Engineer: The target is a HEAT repeat domain-containing protein from Phycisphaerales, possibly just one domain of it, and the binder is an antibody Fv.

Target sequence: MKLEKRIPSGREKDQAAIELLERLREQLYSPNITIVRKSAFNLSWLQEDGLDILKEALFMDDSPHKTKCAAAYGLRKMRGRMKRMARQVLLEGTQSTNPEIAEVCLNALKVWDQKKTPAPPRPKAKRRKKQKRPRFEIRDIPQKGPAANRSKRSGRPANHK

Starting design: VH: QVQLKESGPGLVQPSQTLSLTCTVSGFSADDYFMNWVRQATGRGLEWMGGVLLFDATMYNSALKSRLTITRDTSKSQVFLKMHSLQSEDTATYYCARMDSLDDEDGSGMDAWGQGTTVTVSS VL: DIQMTQSPASLSASLGETVTIECRASEDIDDVLAWYQQKPGKSPQLLIYNADNLDTGVPSRFSGSGSGTQYSLKINSLQSEDVASYFCQHTKSLPLTFGGGTKLELK

Predicted starting complex, target first:
């Protein structure tokens, strides 16, 4: 698979931003799954340019399967307005004539919708551990569960929950 | 179990270079967006910059010209180097983690170090 | 860059009162906002993320609200352990920026 050089979008603040985006885009196609997943995470922070790169990786027919899956993961991690746009990209992908793209997008949307249901706590009674402080003196579960309820973020104030 | 600890000099002279180390335990710093935040006494919090996963670094534009943030994954450490210190750089410096590769939920700095106070005195 | 403006800068209230702290962003941040509590002499601690989601272990007397450019933190039934400085922060994009803070004291 040959990746053409990225054409800068014009949103980049300087040459370093252009070079970062190109490096992250190339990393999405690495043979190392850890590099691919971490690049998708980084792109989820980079607004429209991150979204465009993730969308490209998801919709390119000859992108490796892990690249498509990581791109969908990156889209699920996006925030605010980017989150709504990322969901629209995944919805568009479910209509792809490429069955791999459609399946990746359907699975990503299933994971997205399941985030509204918090994971049950691990059965710590079987582990007989004292509660550990995860950060400070605040007493809570030693580690956070999967993405918890973020439902009711449909453009209204987040306080409705 | 999750711990972050900043270390470095307490007193530095103007025009010198500040070097700080954040040492983490109880989690993999490679899986988190790691940040430096400072707070002048009685003042607000200022994001200085951070390192995303691997070597992708981002900086506050006001500090970018004299600030370098790096990570050493083998030592579970994140570093801050800032040149040309002035009295305005007197502050408590914090490292903080934000968001993770595996965290479906999070956006927020959910673990902070205790902070290290740096005084820049003439 | 997105600027965060917090009000009031300081606030005195009695135990059991309800207090509200305001945070305004210079542009729409689409509810991507966090609140932090910093007790005297301590590091900040996350209270709320995405405008209205309480972090694990945060008492339910804290709540967040708002949309667009305007957000609020409410503390119902103020307790003595709530004496702290409070900061808002947008997490929409880089650079991350904080509000100027609100120092809450007991009367």
């Amino acid at each position: 698979m040959k990746l053409e050089k990225r054409i800068p979008s014009g949103r980049e603040k300087d040459q370093a931003a252009i070079e970062l985006l190109e490096r992250l885009r190339e990393q999405l196609y690495s043979p190392n799954i850890t590099i691919v997943r971490k690049s998708a995470f980084n792109l989820s922070w980079l607004q429209e340019d991150g979204l465009d790169i993730l969308k490209e990786a998801l919709f390119m027919d000859d992108s490796p399967h892990k690249t498509k899956c990581a791109a969908a993961y990156g889209l699920r991690k996006m925030r605010g307005r980017m989150k709504r746009m990322a969901r629209q990209v995944l919805l568009e992908g479910t209509q792809s004539t490429n069955p791999e793209i459609a399946e990746v997008c359907l699975n990503a949307l299933k994971v997205w919708d399941q985030k509204k249901t918090p994971a049950p706590p691990r059965p710590k009674a079987k582990r007989r551990k004292k509660q550990k402080r995860p950060r400070f003196e605040i007493r809570d579960i030693p580690q956070k569960g999967p993405a918890a309820n973020r439902s009711k973020r449909s453009g209204r104030p987040a306080n409705h929950k | 179990q999750v711990q972050l600890k900043e270390s470095g000099p307490g007193l530095v002279q103007p025009s010198q270079t500040l070097s700080l180390t954040c040492t983490v335990s109880g989690f993999s710093a490679d899986d988190y967006f790691m940040n430096w935040v400072r707070q002048a006494t009685g003042r607000g919090l200022e994001w200085m910059g951070g390192v995303l996963l691997f070597d992708a670094t981002m900086y506050n534009s006001a500090l970018k010209s004299r600030l370098t943030i790096t990570r050493d994954t083998s030592k579970s450490q994140v570093f801050l180097k800032m040149h040309s210190l002035q009295s305005e750089d007197t502050a408590t410096y914090y490292c903080a983690r934000m968001d993770s590769l595996d965290d479906e939920d999070g956006s927020g700095m959910d673990a902070w170090g205790q902070g290290t106070t740096v005084t820049v005195s003439s | 860059d997105i600027q965060m403006t917090q009000s009031p800068a300081s606030l005195s209230a009695s135990l059991g009162e309800t207090v509200t702290i305001e945070c305004r962003a210079s542009e729409d941040i689409d509810d991507v906002l966090a609140w932090y509590q910093q007790k005297p002499g301590k590091s900040p601690q996350l209270l709320i993320y995405n405008a209205d989601n309480l972090d694990t272990g945060v008492p339910s007397r804290f709540s967040g609200s708002g949309s667009g450019t305007q957000y609020s933190l409410k503390i119902n039934s103020l307790q003595s352990e709530d004496v702290a400085s409070y900061f808002c922060q947008h997490t929409k994009s880089l650079p991350l920026t904080f509000g100027g803070g609100t120092k809450l004291e007991l009367k």

What is the site like?

Analyst: It is largely helical, with exposed aromatics, Phe41, Trp45 and Tyr73, among basic residues such as Arg37, Lys38, Lys77 and Arg79. Binder residues are marked VH or VL and numbered sequentially along each chain; unmarked residues are the target's. All structures and outcomes here come from computation, and none has been confirmed by experiment.

Engineer: Do VH Leu101→Pro and VH Glu104→Asp strengthen or weaken the complex?

Analyst: They are predicted to weaken it greatly. In a different pose, the CDR-H3 proline keeps leucine's backbone hydrogen bond to Tyr73 but packs on Phe41 instead of Arg37, Lys38 and Tyr73. The shorter aspartate loses the salt bridge to Lys115. Either change could be responsible.

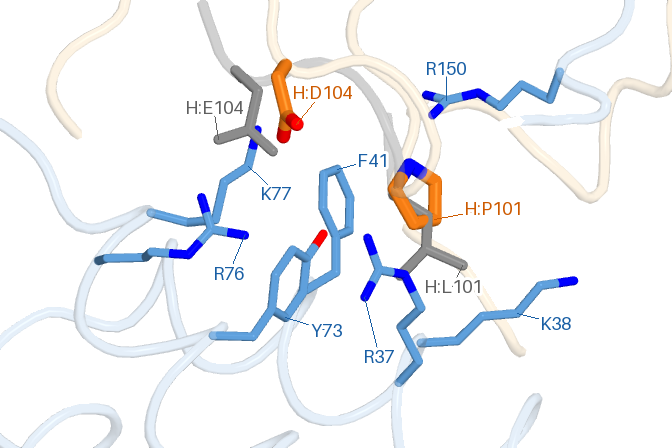
VH Leu101→Pro and VH Glu104→Asp near Arg37, Tyr73 and Lys77, with old side chains gray, new ones orange and target residues blue. These views use one predicted model apiece and draw its polar contacts as dashes; the text counts only contacts that most of the models share.

Engineer: Is a candidate with VH Phe33→Trp, VL Tyr49→His and VL Leu96→Phe a stronger or weaker binder than the working design?

Analyst: A far weaker one, by prediction, with no reliable pose. VH Phe33 and VL Leu96 both rest against Trp45, so enlarging them may crowd it. The framework residue VL Tyr49 has no stable contact to lose.

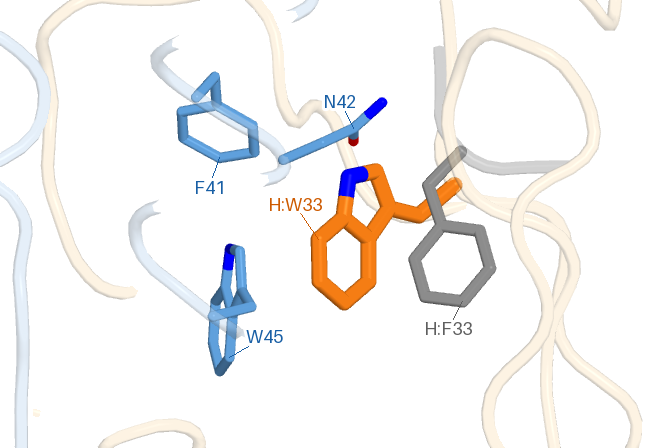
VH Phe33→Trp beside Phe41, Asn42 and Trp45.

Engineer: How would the binder fare with VH Leu52→Val, VH Leu53→Pro and VH Leu101→Val?

Analyst: Likely far worse, and the model cannot place it with confidence. In the working design, the two CDR-H2 leucines cover Lys38, Phe41, Asn42 and Trp45, and the VH Leu53 backbone hydrogen-bonds to Asn42. Shortening three contact side chains together may leave too little packing.

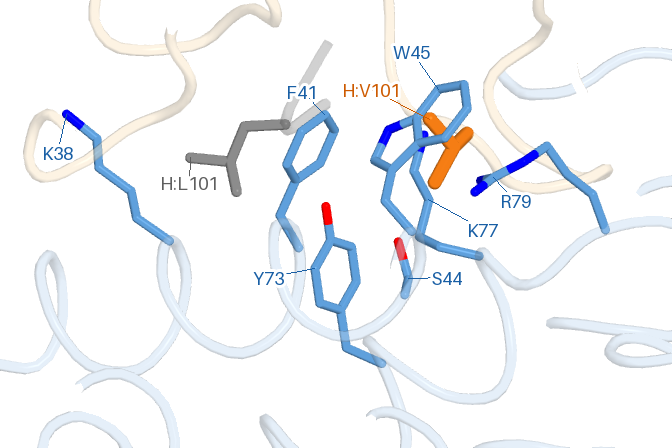
VH Leu101→Val laid onto the earlier pose, near Lys38, Phe41 and Tyr73.

Engineer: Would VH Phe33→Trp with VH Asp99→Ala leave binding unaffected?

Analyst: No, predicted binding drops sharply, and no dependable pose emerges. VH Asp99 packs on Phe41 and Trp45 while forming salt bridges with Lys77 and Arg79. Alanine cannot form those bridges, though the bulkier tryptophan may also contribute.

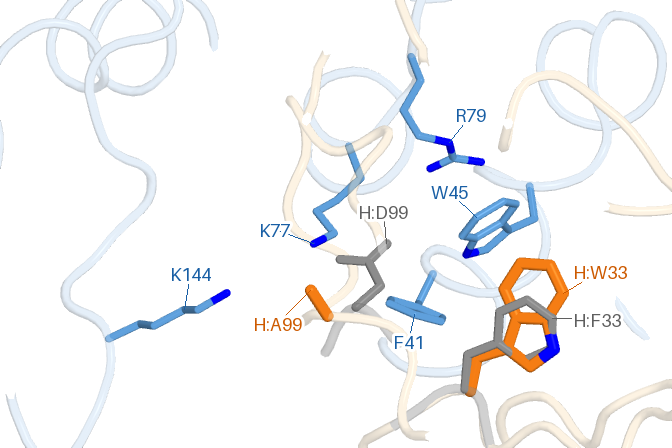
VH Phe33→Trp and VH Asp99→Ala laid onto the earlier pose, with Phe41, Trp45, Lys77 and Arg79.

Engineer: Are VH Leu53→Ile and VH Leu101→Phe beneficial, detrimental or neutral?

Analyst: Strongly detrimental, as modelled. Isoleucine keeps Lys38 and Asn42 but loses Phe41. Phenylalanine gives up Arg37, Lys38 and Tyr73 for Phe41 and Phe136 in a different pose. Both remain hydrophobic, which suggests that shape matters too.

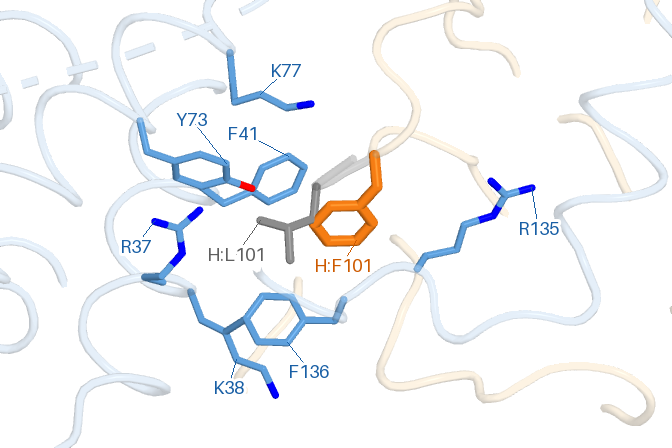
VH Leu101→Phe among Phe41, Tyr73 and Phe136.

Engineer: Do VH Asp99→Val, VH Glu104→Asp and VL Ser93→Lys improve affinity?

Analyst: No, predicted affinity falls steeply. Valine retains Phe41 but loses Trp45 and both salt bridges. VH Asp104 trades Lys115 for Asn159, and VL position 93 only grazes Gln47 either way. The pose shifts, breaking the backbone bond from VH Ser100 to Lys77. Losing the charge at VH 99 is a plausible cause.

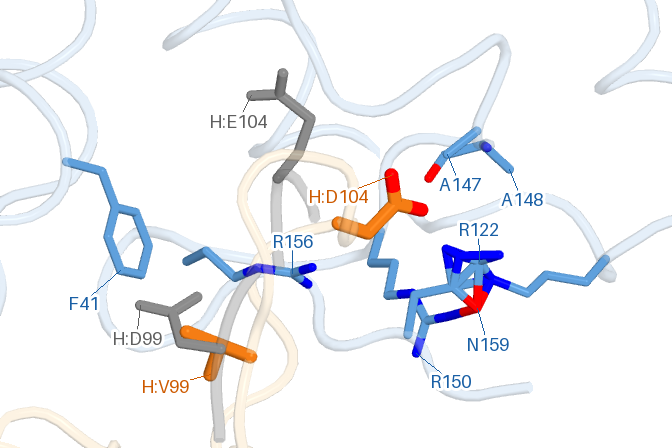
VH Asp99→Val and VH Glu104→Asp, with Phe41, Arg156 and Asn159.

Engineer: What do VH Leu52→Val and VH Ser100→Asp do to the complex?

Analyst: They weaken it greatly in the prediction, leaving the pose uncertain. Valine may fall short of Asn42 and Trp45, where leucine packs. Aspartate might seem suited to Lys77, but VH Ser100 binds it through the backbone, so added charge need not help.

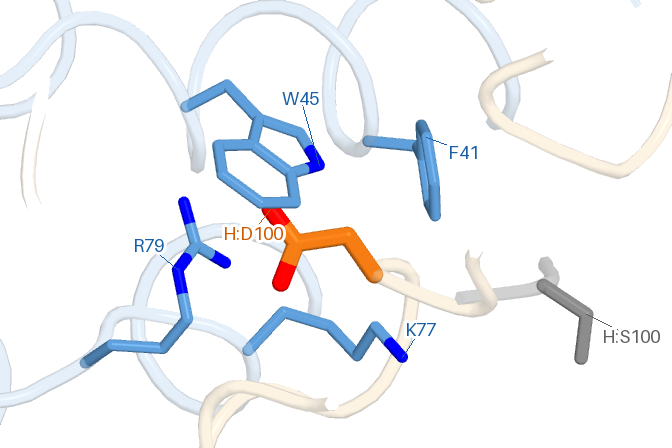
VH Ser100→Asp laid onto the earlier pose, near Lys77 and Arg79.

Engineer: Do VH Leu101→Ile, VH Asp105→Phe and VL Asp30→Gln make a stronger or weaker binder?

Analyst: A much weaker one is predicted, without a trustworthy pose. Phenylalanine cannot keep the salt bridge from VH Asp105 to Arg150, isoleucine reshapes the contact with Tyr73, and glutamine removes an acid beside Gly80. Their effects cannot be separated.

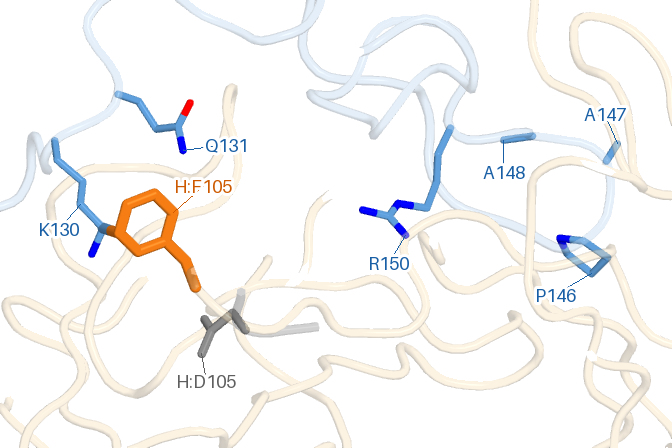
VH Asp105→Phe near Ala147, Ala148 and Arg150.

Engineer: How would VH Glu104→Asp with VL Lys92→Glu compare with the working design?

Analyst: Likely far better, so this becomes the working design. In CDR-L3, VL Lys92 puts a positive charge near Arg81. Glutamate replaces that repulsion with a salt bridge, and the residue also hydrogen-bonds with Gln47 and the Arg81 backbone. As the pose shifts, VH Asp99 gains a hydrogen bond to Trp45 and VL Leu96 loosens from it. VH Asp104 only brushes the target and also appears in two poorer candidates, so the charge reversal is the likelier cause, though it is not isolated.

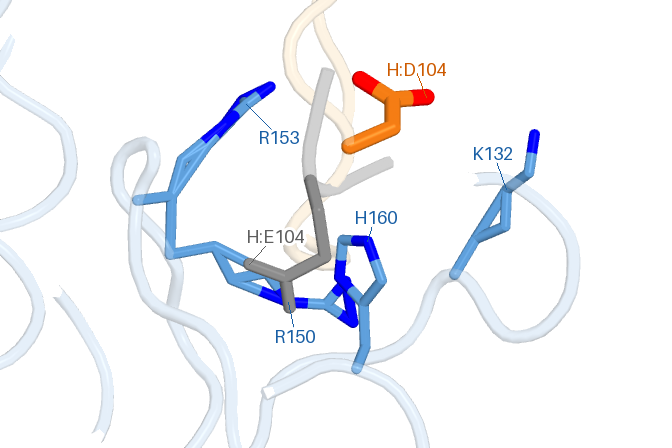
VH Glu104→Asp near Lys132 and Arg153, with the old binder laid onto the new pose.

Engineer: Is binding unaffected by VH Asp99→Leu and VL Asp30→Trp?

Analyst: No, it is expected to drop. Leucine hardly reaches Phe41 and Trp45 and loses the bridges to Lys77 and Arg79, while tryptophan packs on Gly80 and Arg81 as aspartate does. The shifted pose also costs VH Phe54 its packing. This site seems to need more than a nonpolar side chain at VH 99.

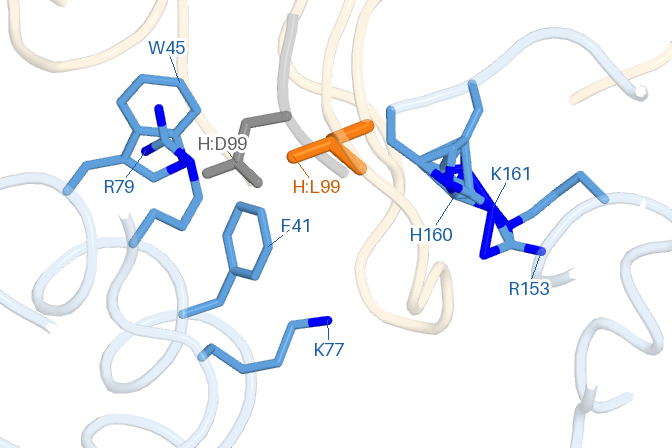
VH Asp99→Leu with Phe41, Trp45, Lys77 and Arg79.

Engineer: Which label fits VH Phe33→His, VH Leu101→Pro and VL Glu92→Tyr: beneficial, detrimental or neutral?

Analyst: Highly detrimental, according to the model. Histidine still packs on Trp45 and proline keeps the backbone bond to Tyr73, but tyrosine contacts Gly80 instead of bridging to Arg81. VH Leu52 also leaves Asn42 and Trp45 as the pose shifts. These losses probably outweigh the new contacts elsewhere.

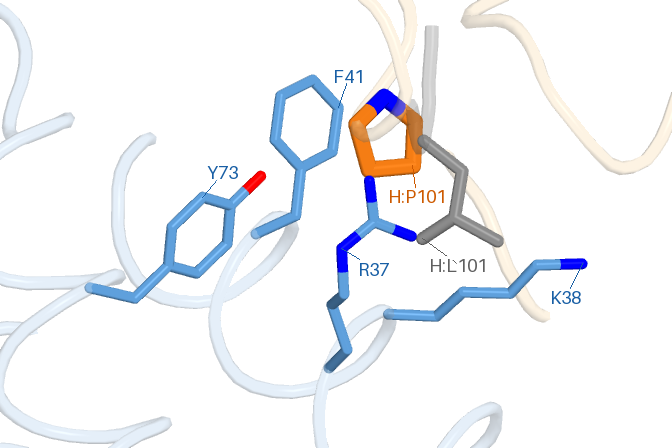
VH Leu101→Pro near Arg37, Phe41 and Tyr73, with the old binder laid onto the new pose.

Engineer: Does affinity improve with VH Asp103→His and VL Leu96→Arg?

Analyst: No, computed affinity drops heavily, and no convincing pose is found. VH Asp103 contacts Pro134, Arg153 and Ser154, while VL Leu96 lies at the edge of Trp45. Removing an acid and adding a base probably suits this positive surface poorly.

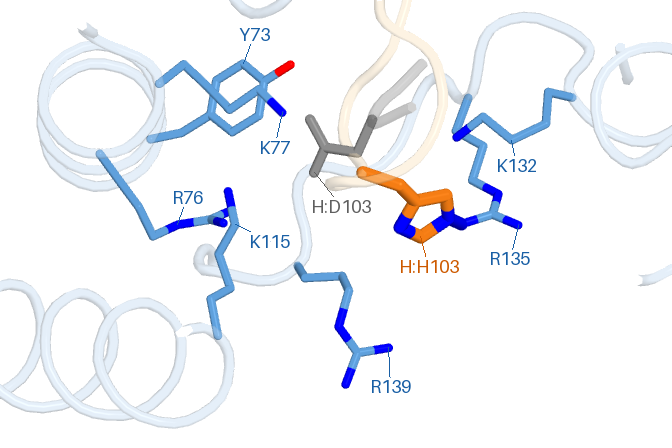
VH Asp103→His with Arg76, Lys77 and Lys115.

Engineer: Do VH Phe54→Leu, VH Gly106→Arg and VL Asp30→Tyr strengthen or weaken the complex?

Analyst: They strengthen it in the prediction, and all three enter the working design. Leucine keeps Ile35 and Lys38 and adds Ser39, perhaps fitting the helix better than a flat ring. Tyrosine keeps Gly80 and Arg81, and arginine only skims Arg128 and Lys130. In the shifted pose, VH Asp103 bonds to Lys115 and VL Leu96 returns to Trp45, while VH Asp55 loses its bridge to Arg23. No single mutation can take the credit.

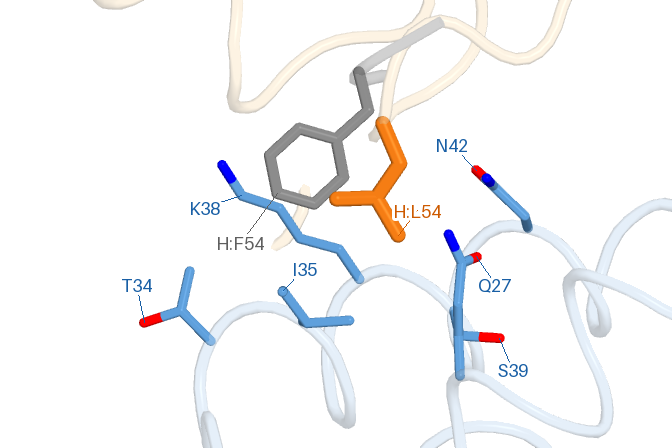
VH Phe54→Leu beside Ile35, Lys38 and Ser39.

Engineer: Is the candidate with VH Tyr32→Asp, VH Leu52→Gln and VH Leu53→Gln stronger or weaker?

Analyst: Far weaker, as predicted, and posed differently. VH Gln52 trades Trp45 for Phe41, and VH Gln53 loses Phe41 while keeping its backbone bond to Asn42. VH position 32 has no stable contact either way. Polar amides probably cover these aromatics less well than leucines.

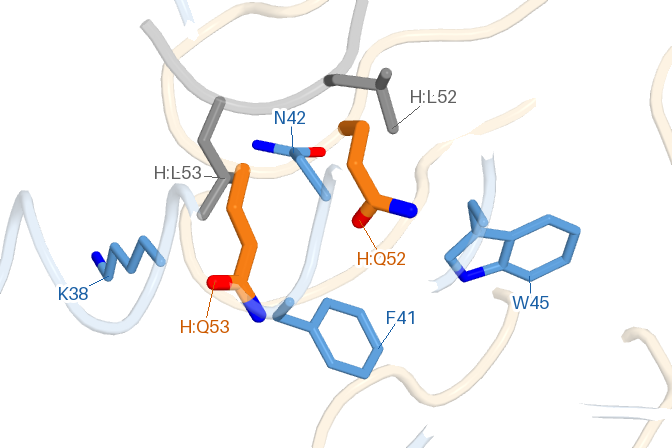
VH Leu52→Gln and VH Leu53→Gln with Lys38, Phe41, Asn42 and Trp45.

Engineer: How would the binder fare with VH Asp30→Lys, VH Leu101→Val and VH Asp103→Gln?

Analyst: Likely on par with the working design, which stays. In a different pose, valine keeps Arg37, Phe41 and the backbone bond to Tyr73. Glutamine loses aspartate's bridges to Arg37 and Arg76 but makes a backbone bond to Lys77, and VH position 30 remains peripheral. The contacts don't explain why the losses cost so little, but valine at VH 101 can evidently be tolerated.

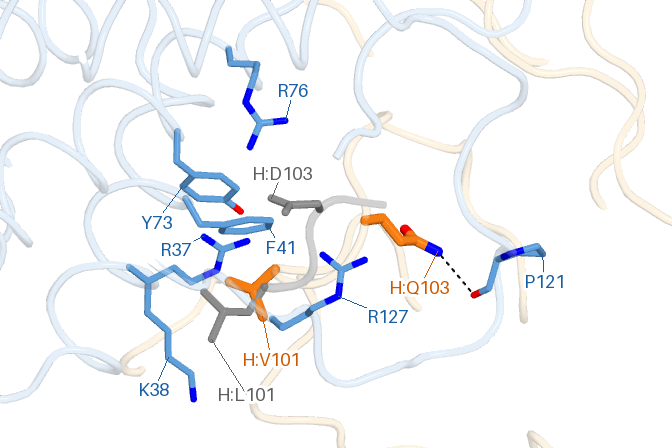
VH Leu101→Val and VH Asp103→Gln with Arg37, Phe41, Tyr73 and Arg76.

Engineer: Would VH Asp103→Ser and VH Asp105→Ser leave binding unaffected?

Analyst: Yes, predicted binding is essentially unchanged, and the working design stays. The bridges to Arg37 and Arg76 go, but in a different pose both serines hydrogen-bond with Lys77, and VH Ser105 also bonds to Arg79. Those bonds may compensate.

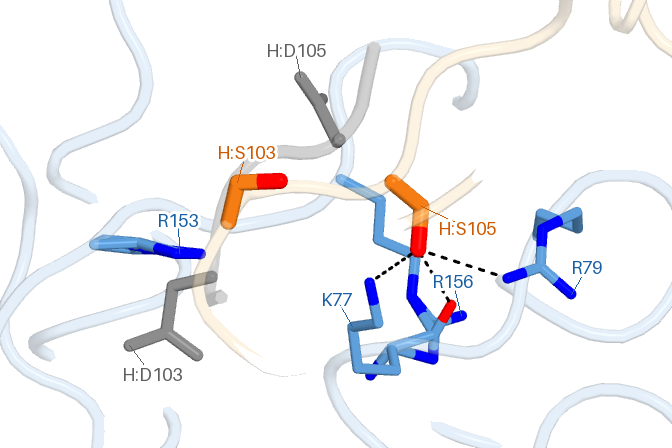
VH Asp103→Ser and VH Asp105→Ser near Lys77 and Arg79, with the old binder laid onto the new pose.

Engineer: Which design is best overall?

Analyst: The one carrying VH Phe54→Leu, VH Glu104→Asp, VH Gly106→Arg, VL Asp30→Tyr and VL Lys92→Glu. It is predicted to bind far better than the start, with a confidently modelled interface.

Final design: VH: QVQLKESGPGLVQPSQTLSLTCTVSGFSADDYFMNWVRQATGRGLEWMGGVLLLDATMYNSALKSRLTITRDTSKSQVFLKMHSLQSEDTATYYCARMDSLDDDDRSGMDAWGQGTTVTVSS VL: DIQMTQSPASLSASLGETVTIECRASEDIYDVLAWYQQKPGKSPQLLIYNADNLDTGVPSRFSGSGSGTQYSLKINSLQSEDVASYFCQHTESLPLTFGGGTKLELK

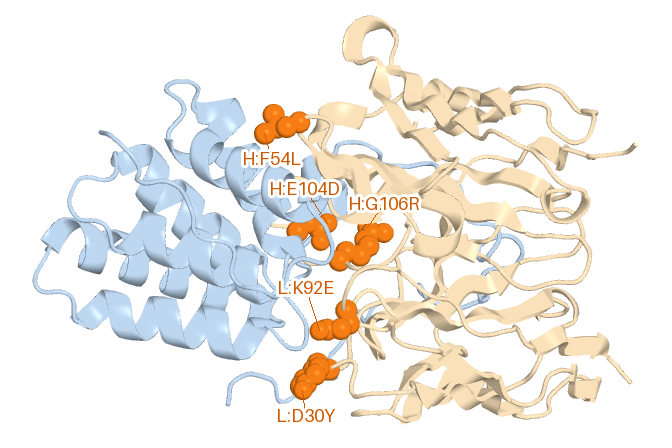
The final complex, with the target pale blue, the binder pale orange and side chains that differ from the start as orange spheres.

Engineer: What does this target want from a binder?

Analyst: The predictions favor nonpolar cover over Phe41 and Trp45, from VH Phe33, VH Leu52, VH Leu53, VH Met98, VL Leu94 and VL Leu96, with VH Leu54 along the same helix. VH 101 suits leucine, or sometimes valine, with a backbone bond to Tyr73. Acids are favored where they meet particular bases: VH Asp99 at Lys77 and VL Glu92 at Arg81. Charge looks less necessary at VH 103 and VH 105, where serines are tolerated.

The predictions disfavor a positive charge facing Arg81, a nonpolar residue at VH 99, replacing the leucines at VH 52 and VH 53, bulkier residues against Trp45, and proline or phenylalanine at VH 101. Because every candidate combines mutations, each of these preferences is an inference.